# Substitutions in an antibody Fv directed at a helix-turn-helix regulator

The target was a helix-turn-helix transcriptional regulator from Desulfobacter.

Target sequence: MSIKETLSVKLEKEYGPVTFGRALWAYRKGEEMTQTELAQALGISSSSLCDLEKGRTIPTVRRAAKIAKQLGQSEKMWVQLAVQDSFTDAGLNYRISVA

Starting Fv, with heavy (HC) and light (LC) chains each numbered sequentially: VH: EVQLQESGPSLVKPSQTLSLTCSVTGDSVTSTNWSWIRKFPGNKLEYMGYISPSGSTYYHPSLKSRISITRDTSKNQHYLQLSSVTTEDTATYYCANHTSRYWGEGTLVTVSA VL: DIVLTQSPATLSVTPGDSVSLSCRASQSVYTNLHWYQQKSHESPRLLIKYAQIRESGIPSRFSGSGSGTDFTLSINSVETEDFGMYFCQQRYGLPWTFGGGTKLEIK

All structures and changes in binding came from computation, not experiment.

## LC Tyr50Trp

LC Tyr50, in CDR-L2, hydrogen-bonded to target Tyr27 and Glu31 and lay against Met33 and Ala41. Its replacement by tryptophan was predicted to boost binding greatly, and this design became the parent sequence. The indole gave up those bonds but kept the other contacts and reached target Leu71, while HC Thr99 gained a hydrogen bond to target Glu32. The larger ring probably covered this nonpolar patch more fully.

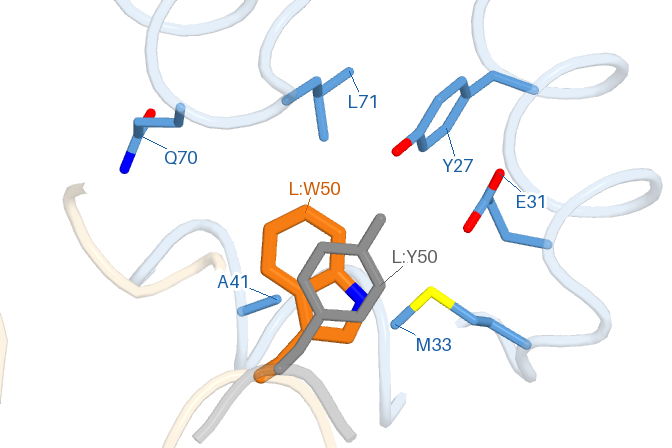
LC Tyr50Trp near target Tyr27, Glu31, Met33 and Leu71, with the old side chain gray, the new one orange and target residues blue. In every panel, a dashed line is a polar contact in that particular model; the description keeps to bonds found in a majority of the models.

## LC Ile53Phe

LC Ile53, also in CDR-L2, rested against target Glu37 and Gln40. Phenylalanine here came out behind the parent sequence in the prediction. It reached the same polar residues, and although hydrogen bonds formed elsewhere, LC Thr31 lost its bond to the target Ala41 backbone. The added bulk may have found little to bury in this setting.

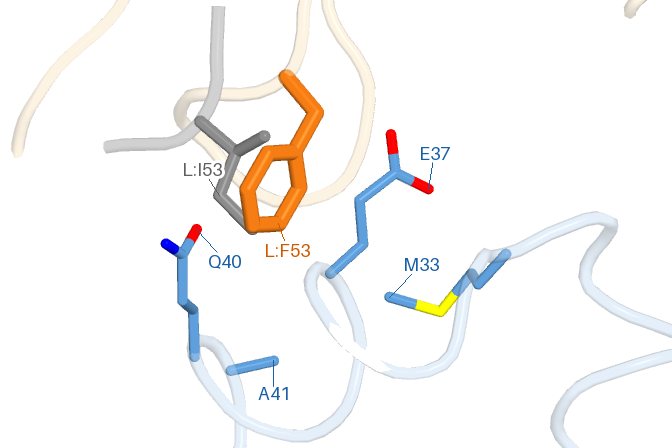
LC Ile53Phe beside target Met33, Glu37 and Gln40.

## HC Thr32Asn, HC Ser56Gly and LC Tyr92Asp

HC Thr32 and Ser56 grazed target Gly30 and Glu5, respectively, while LC Tyr92 in CDR-L3 contacted target Lys69 and Gly72. Together, the substitutions were predicted to destabilize the complex severely. No reliable binding arrangement emerged. Removing the aromatic ring may have mattered, but its effect was not isolated.

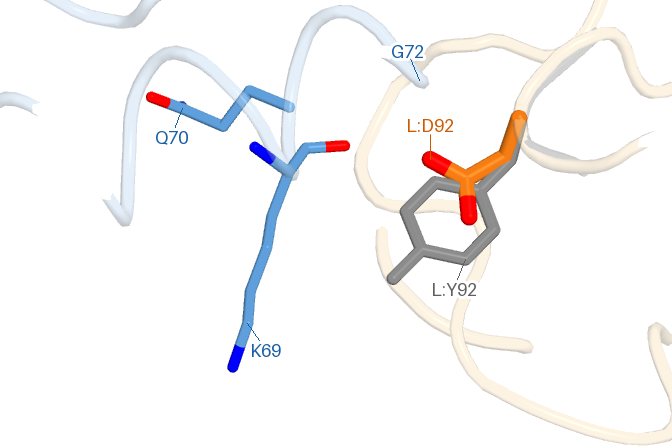
LC Tyr92Asp, overlaid on the earlier pose, near target Lys69, Gln70 and Gly72.

## HC His98Arg, LC Gln52Ala and LC Ile53Phe

HC His98, in CDR-H3, hydrogen-bonded to target Glu31; LC Gln52 touched target Gln40, and LC Ile53 touched both Glu37 and Gln40. The combination was predicted to diminish binding. Arg98 formed a salt bridge to target Glu31 and Phe53 kept its neighbours, but Ala52 made no lasting contact, the Fv shifted and the LC Thr31 bond disappeared. These losses may have outweighed the charge pairing.

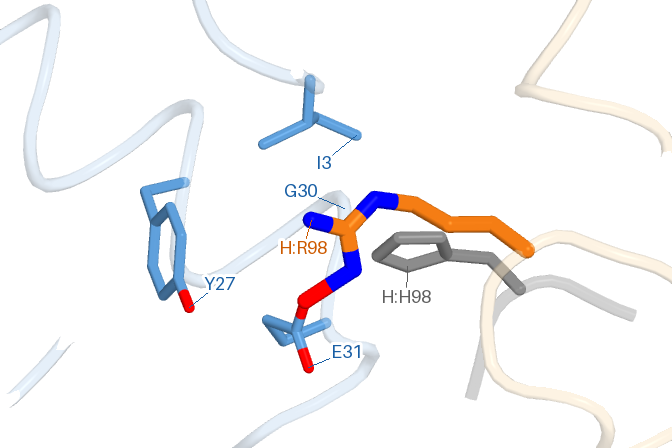
HC His98Arg near target Tyr27, Gly30 and Glu31.

## HC Ser52Trp

HC Ser52, in CDR-H2, had no persistent contact with the target. Tryptophan was predicted to be strongly deleterious. The complex could not be modelled with confidence, perhaps because the indole needed more room than the site offered.

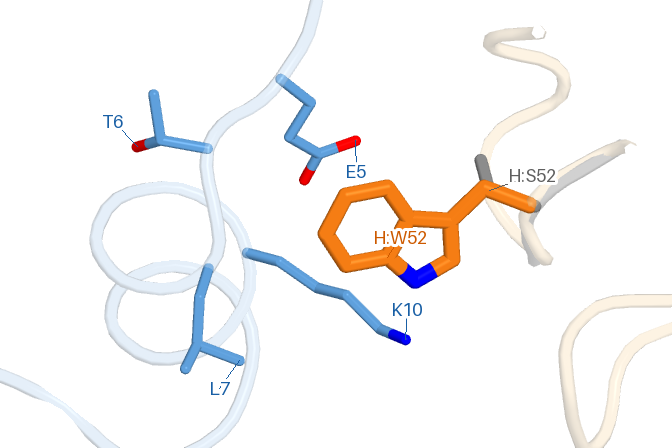
HC Ser52Trp, overlaid on the earlier pose, near target Glu5, Thr6 and Lys10.

## HC His98Arg

HC His98, the hydrogen-bond partner of target Glu31, was next replaced on its own. This design came out far behind in the prediction and had no dependable pose. Contacts therefore offered no explanation, but a positive charge near the glutamate was apparently insufficient by itself.

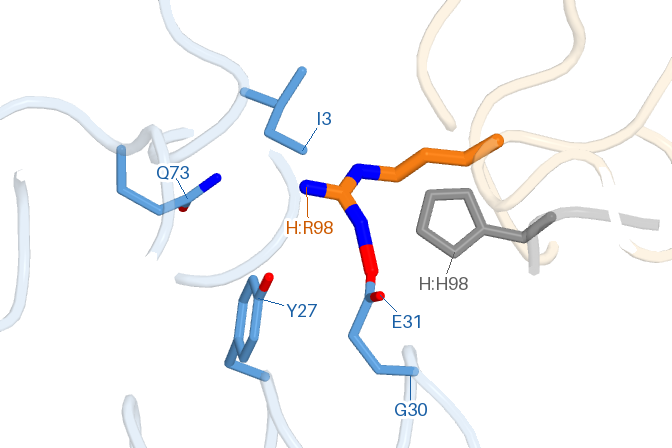
HC His98Arg near target Ile3, Gly30 and Glu31.

## HC Thr99Tyr, LC Thr31Tyr and LC Gln52Leu

HC Thr99 lay against target Glu31 and hydrogen-bonded to Glu32. LC Thr31 bonded to the target Ala41 backbone, and LC Gln52 touched target Gln40. A steep fall in binding was predicted for the three substitutions, and the placement of the Fv became uncertain. Exchanging polar residues for bulkier or more hydrophobic ones may have disrupted close contacts, though none could be blamed individually.

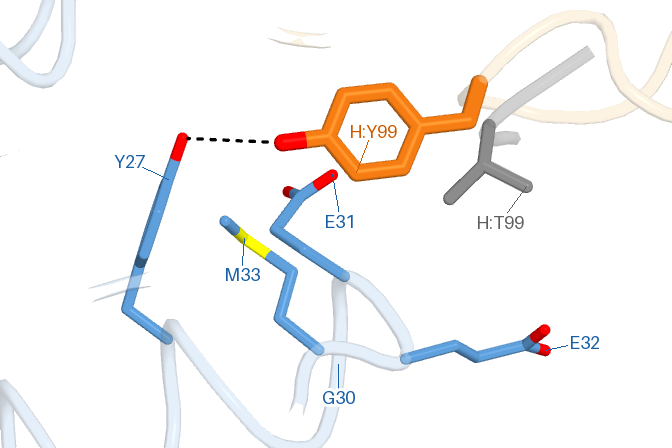
HC Thr99Tyr near target Glu31, Glu32 and Met33.

## HC His98Arg, LC Ile53Phe and LC Glu55Val

HC His98 bonded to target Glu31 and LC Ile53 met target Glu37 and Gln40, whereas LC Glu55 in CDR-L2 had no regular partner on the target. This combination was predicted to be beneficial, and all three substitutions entered the parent sequence.

Arg98 lay along target Gly30 and Glu31, forming a salt bridge to the latter, and Phe53 extended to target Met33. LC Trp50 gained a hydrogen bond to target Glu31 and LC Lys49 one to the Glu32 backbone, although the LC Thr31 bond was lost. Val55 made no lasting contact. Since Arg98 and Phe53 had each fared poorly alone, removing a negative charge facing an acidic region may have helped them, but Glu55Val was not tested separately.

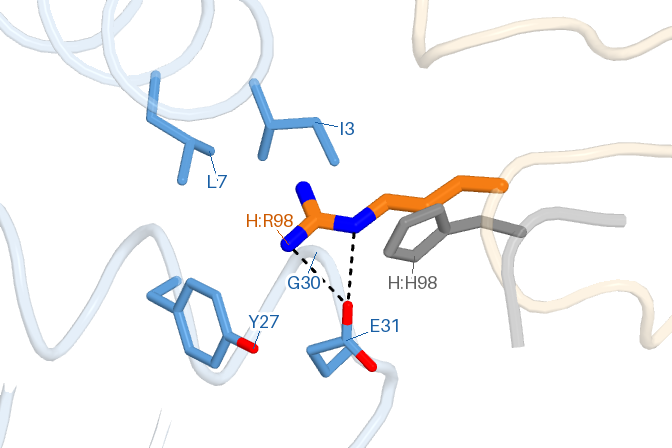
HC His98Arg near target Tyr27, Gly30 and Glu31.

## HC Asn33Asp, HC Ser54Asn and LC Tyr92Phe

HC Asn33 and Ser54 lightly touched target Ile3 and Thr6, respectively. LC Tyr92 hydrogen-bonded to the target Lys69 backbone and contacted Gly72. The design came out behind the new parent sequence in the prediction. Asp33 lost contact, Asn54 settled against target Thr6, and Phe92 touched target Lys69 without the bond. The Fv moved, and HC Thr99 lost its bond to target Glu32. The missing hydroxyl was one plausible cause among the three changes.

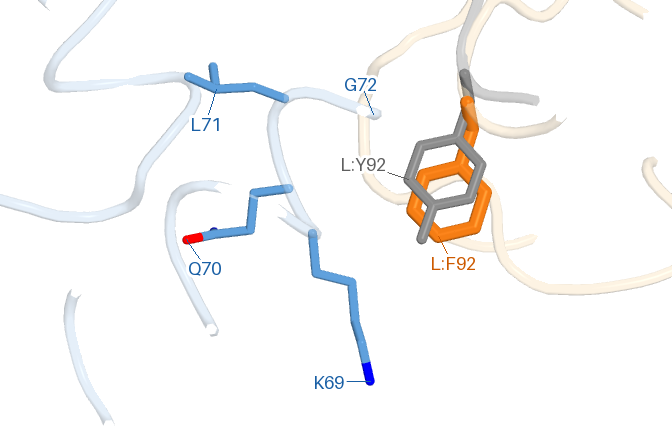
LC Tyr92Phe beside target Lys69, Gln70 and Gly72.

## HC Ser52Trp in the updated parent sequence

HC Ser52 now lay against target Thr6 and hydrogen-bonded to it. Tryptophan was predicted to destabilize the complex markedly. The indole only brushed target Gln73, and the Fv shifted at the expense of CDR-H3 contacts with target Gly30, Glu31 and Glu32. Both tests suggested that this position had little room for a large ring.

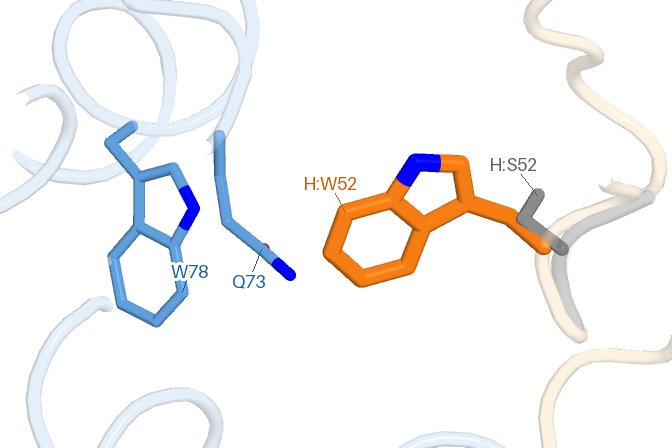
HC Ser52Trp near target Gln73 and Trp78, with the old binder overlaid on the new pose.

## HC Tyr50Trp

HC Tyr50, in CDR-H2, skimmed target Met1, Ser2 and Ile3. With tryptophan there, binding was predicted to diminish sharply. The new ring rested on target Met1, but HC Thr99 lost hold of target Glu32 and LC Trp50 fitted less closely against Glu31. A peripheral gain seemed to have cost more central contacts.

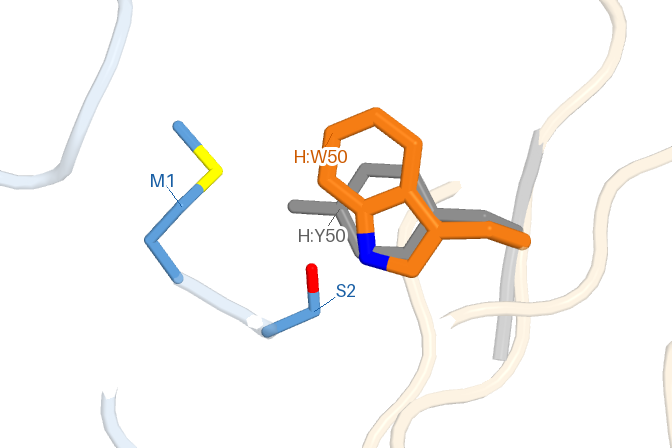
HC Tyr50Trp near target Met1 and Ser2, with the old binder overlaid on the new pose.

## LC Leu94His

LC Leu94, in CDR-L3, made only marginal contact with target Met1. Histidine was predicted to be highly deleterious. It had no stable partner on the target, and the bond from HC Thr99 to target Glu32 vanished. These small changes did not readily explain so large an effect.

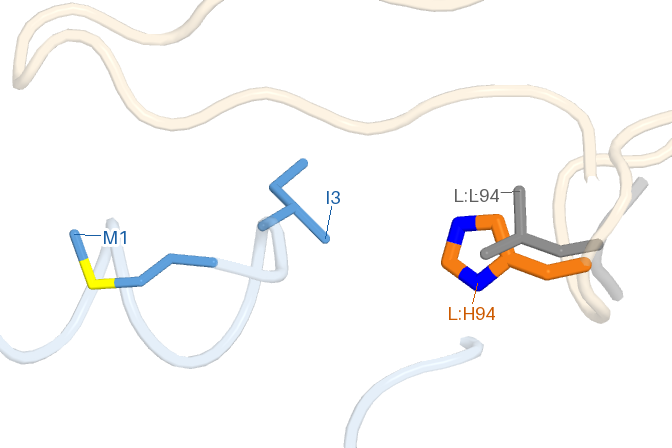
LC Leu94His near target Met1 and Ile3.

## HC Arg98His

HC Arg98 contacted target Gly30 and formed a salt bridge with Glu31. Restoring histidine was predicted to diminish binding. His98 hydrogen-bonded to target Glu31 and touched Ile3, but LC Trp50 and Arg91 both lost their interactions with that glutamate. In this background, arginine thus appeared to help organize the surrounding network.

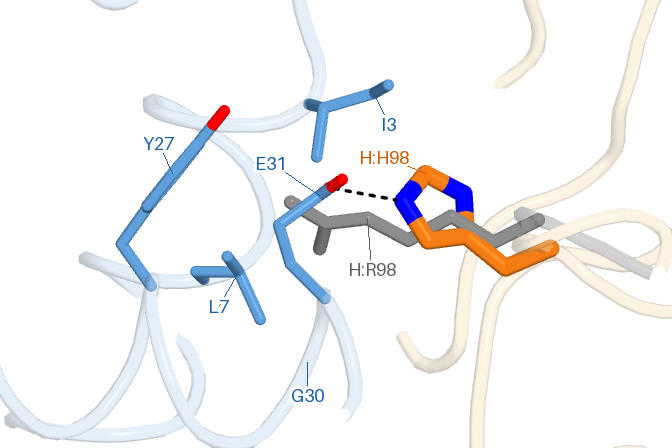
HC Arg98His near target Ile3, Gly30 and Glu31.

## LC Arg91His

LC Arg91, in CDR-L3, also formed a salt bridge with target Glu31. The histidine variant came out far behind in the prediction. His91 made no lasting contact, and HC Arg98 and LC Trp50 also lost contacts with the glutamate. Shorter and mostly uncharged, histidine probably could not supply the reach and charge of arginine.

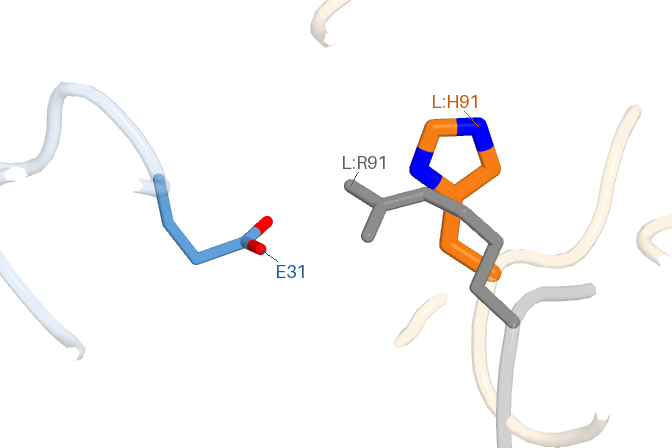
LC Arg91His beside target Glu31.

## HC Ser56Asn, LC Tyr30Gln and LC Trp50Arg

HC Ser56 had no consistent target contact, while LC Tyr30 in CDR-L1 lay against target Lys69 and Gln70. LC Trp50 covered target Tyr27, Met33 and Leu71 and bonded to Glu31. The substitutions were predicted to destabilize the complex greatly, leaving no credible pose. The loss of two aromatic surfaces was a likely cause, although their shares could not be separated.

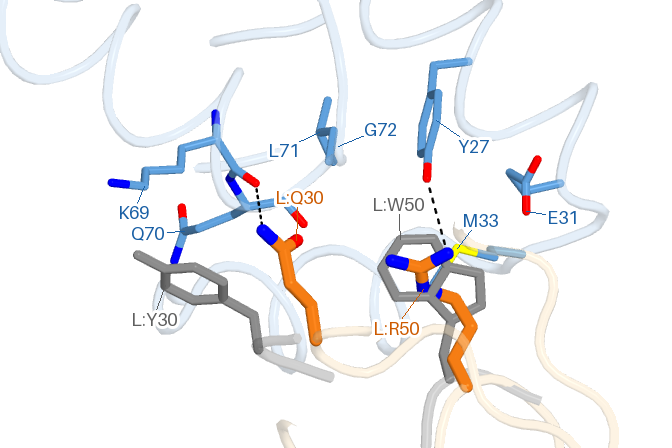
LC Trp50Arg and Tyr30Gln near target Tyr27, Glu31, Met33, Lys69 and Gln70.

## HC Arg98Ile

HC Arg98, which lay along target Gly30 and paired with Glu31, was changed to isoleucine. The predicted effect was strongly deleterious. Ile98 did not engage the target, the Fv moved, and HC Thr99 and LC Tyr30 parted from target Glu32 and Lys69, respectively. Unable to offer either a charge or a hydrogen bond, isoleucine presumably suited the glutamate less than histidine had.

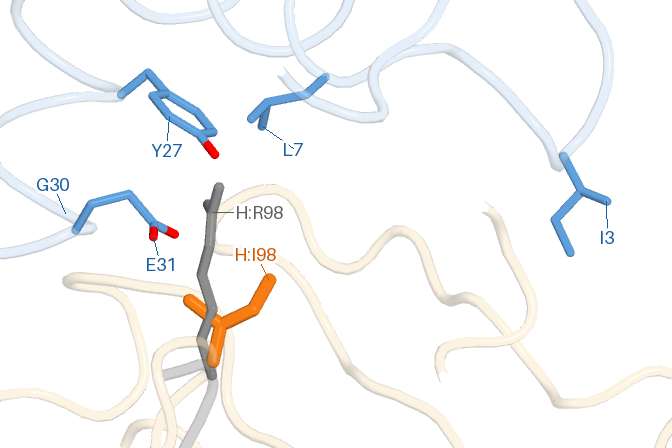
HC Arg98Ile near target Tyr27, Gly30 and Glu31.

## HC Tyr58Phe, LC Tyr30Leu and LC Thr31Ile

HC Tyr58 had no enduring target contact, LC Tyr30 rested on target Lys69 and Gln70, and LC Thr31 grazed target Ala41. This design came out well behind in the prediction, by a large margin, and could not be placed reliably. Each substitution removed a hydroxyl, and leucine also removed a contacting ring, but the cause remained unresolved.

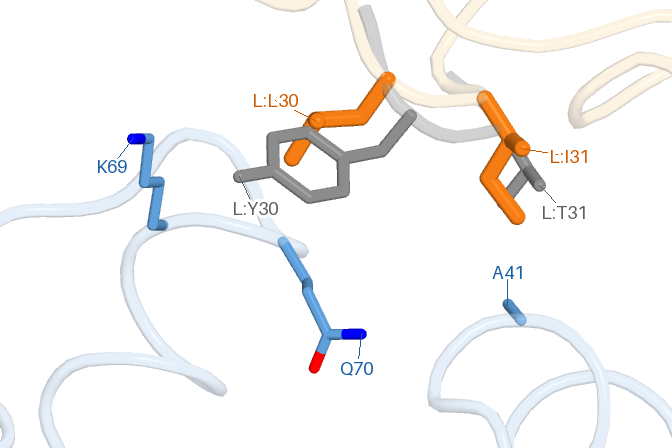
LC Tyr30Leu and Thr31Ile near target Ala41, Lys69 and Gln70.

## The final design and the preferences of the target

The best design carried HC His98Arg with LC Tyr50Trp, Ile53Phe and Glu55Val. It came out far ahead of the starting Fv in the prediction, with a moderately confident interface.

Final sequence: VH: EVQLQESGPSLVKPSQTLSLTCSVTGDSVTSTNWSWIRKFPGNKLEYMGYISPSGSTYYHPSLKSRISITRDTSKNQHYLQLSSVTTEDTATYYCANRTSRYWGEGTLVTVSA VL: DIVLTQSPATLSVTPGDSVSLSCRASQSVYTNLHWYQQKSHESPRLLIKWAQFRVSGIPSRFSGSGSGTDFTLSINSVETEDFGMYFCQQRYGLPWTFGGGTKLEIK

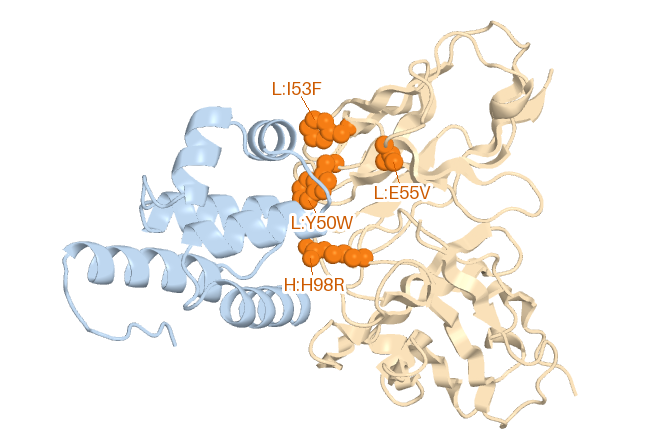
The final complex, with the target pale blue, the binder pale orange and side chains differing from the start as orange spheres.

The predictions favored an interface centred on target Glu31, held by long, positive side chains at HC 98 and LC 91 and by tryptophan at LC 50, which also covered target Tyr27, Met33 and Leu71. HC Arg98 and LC Phe53 were favored only in combination with each other and LC Val55. Around this centre, the preferred model used HC Thr99 and LC Lys49 to bond to target Glu32, a small hydroxyl at HC 52 for target Thr6, and tyrosines at LC 30 and 92 along target Lys69 to Gly72, although those tyrosines were only altered alongside other residues.

The predictions argued against tryptophan at HC 50 or 52, histidine at LC 94, and shorter or uncharged replacements for either arginine facing target Glu31.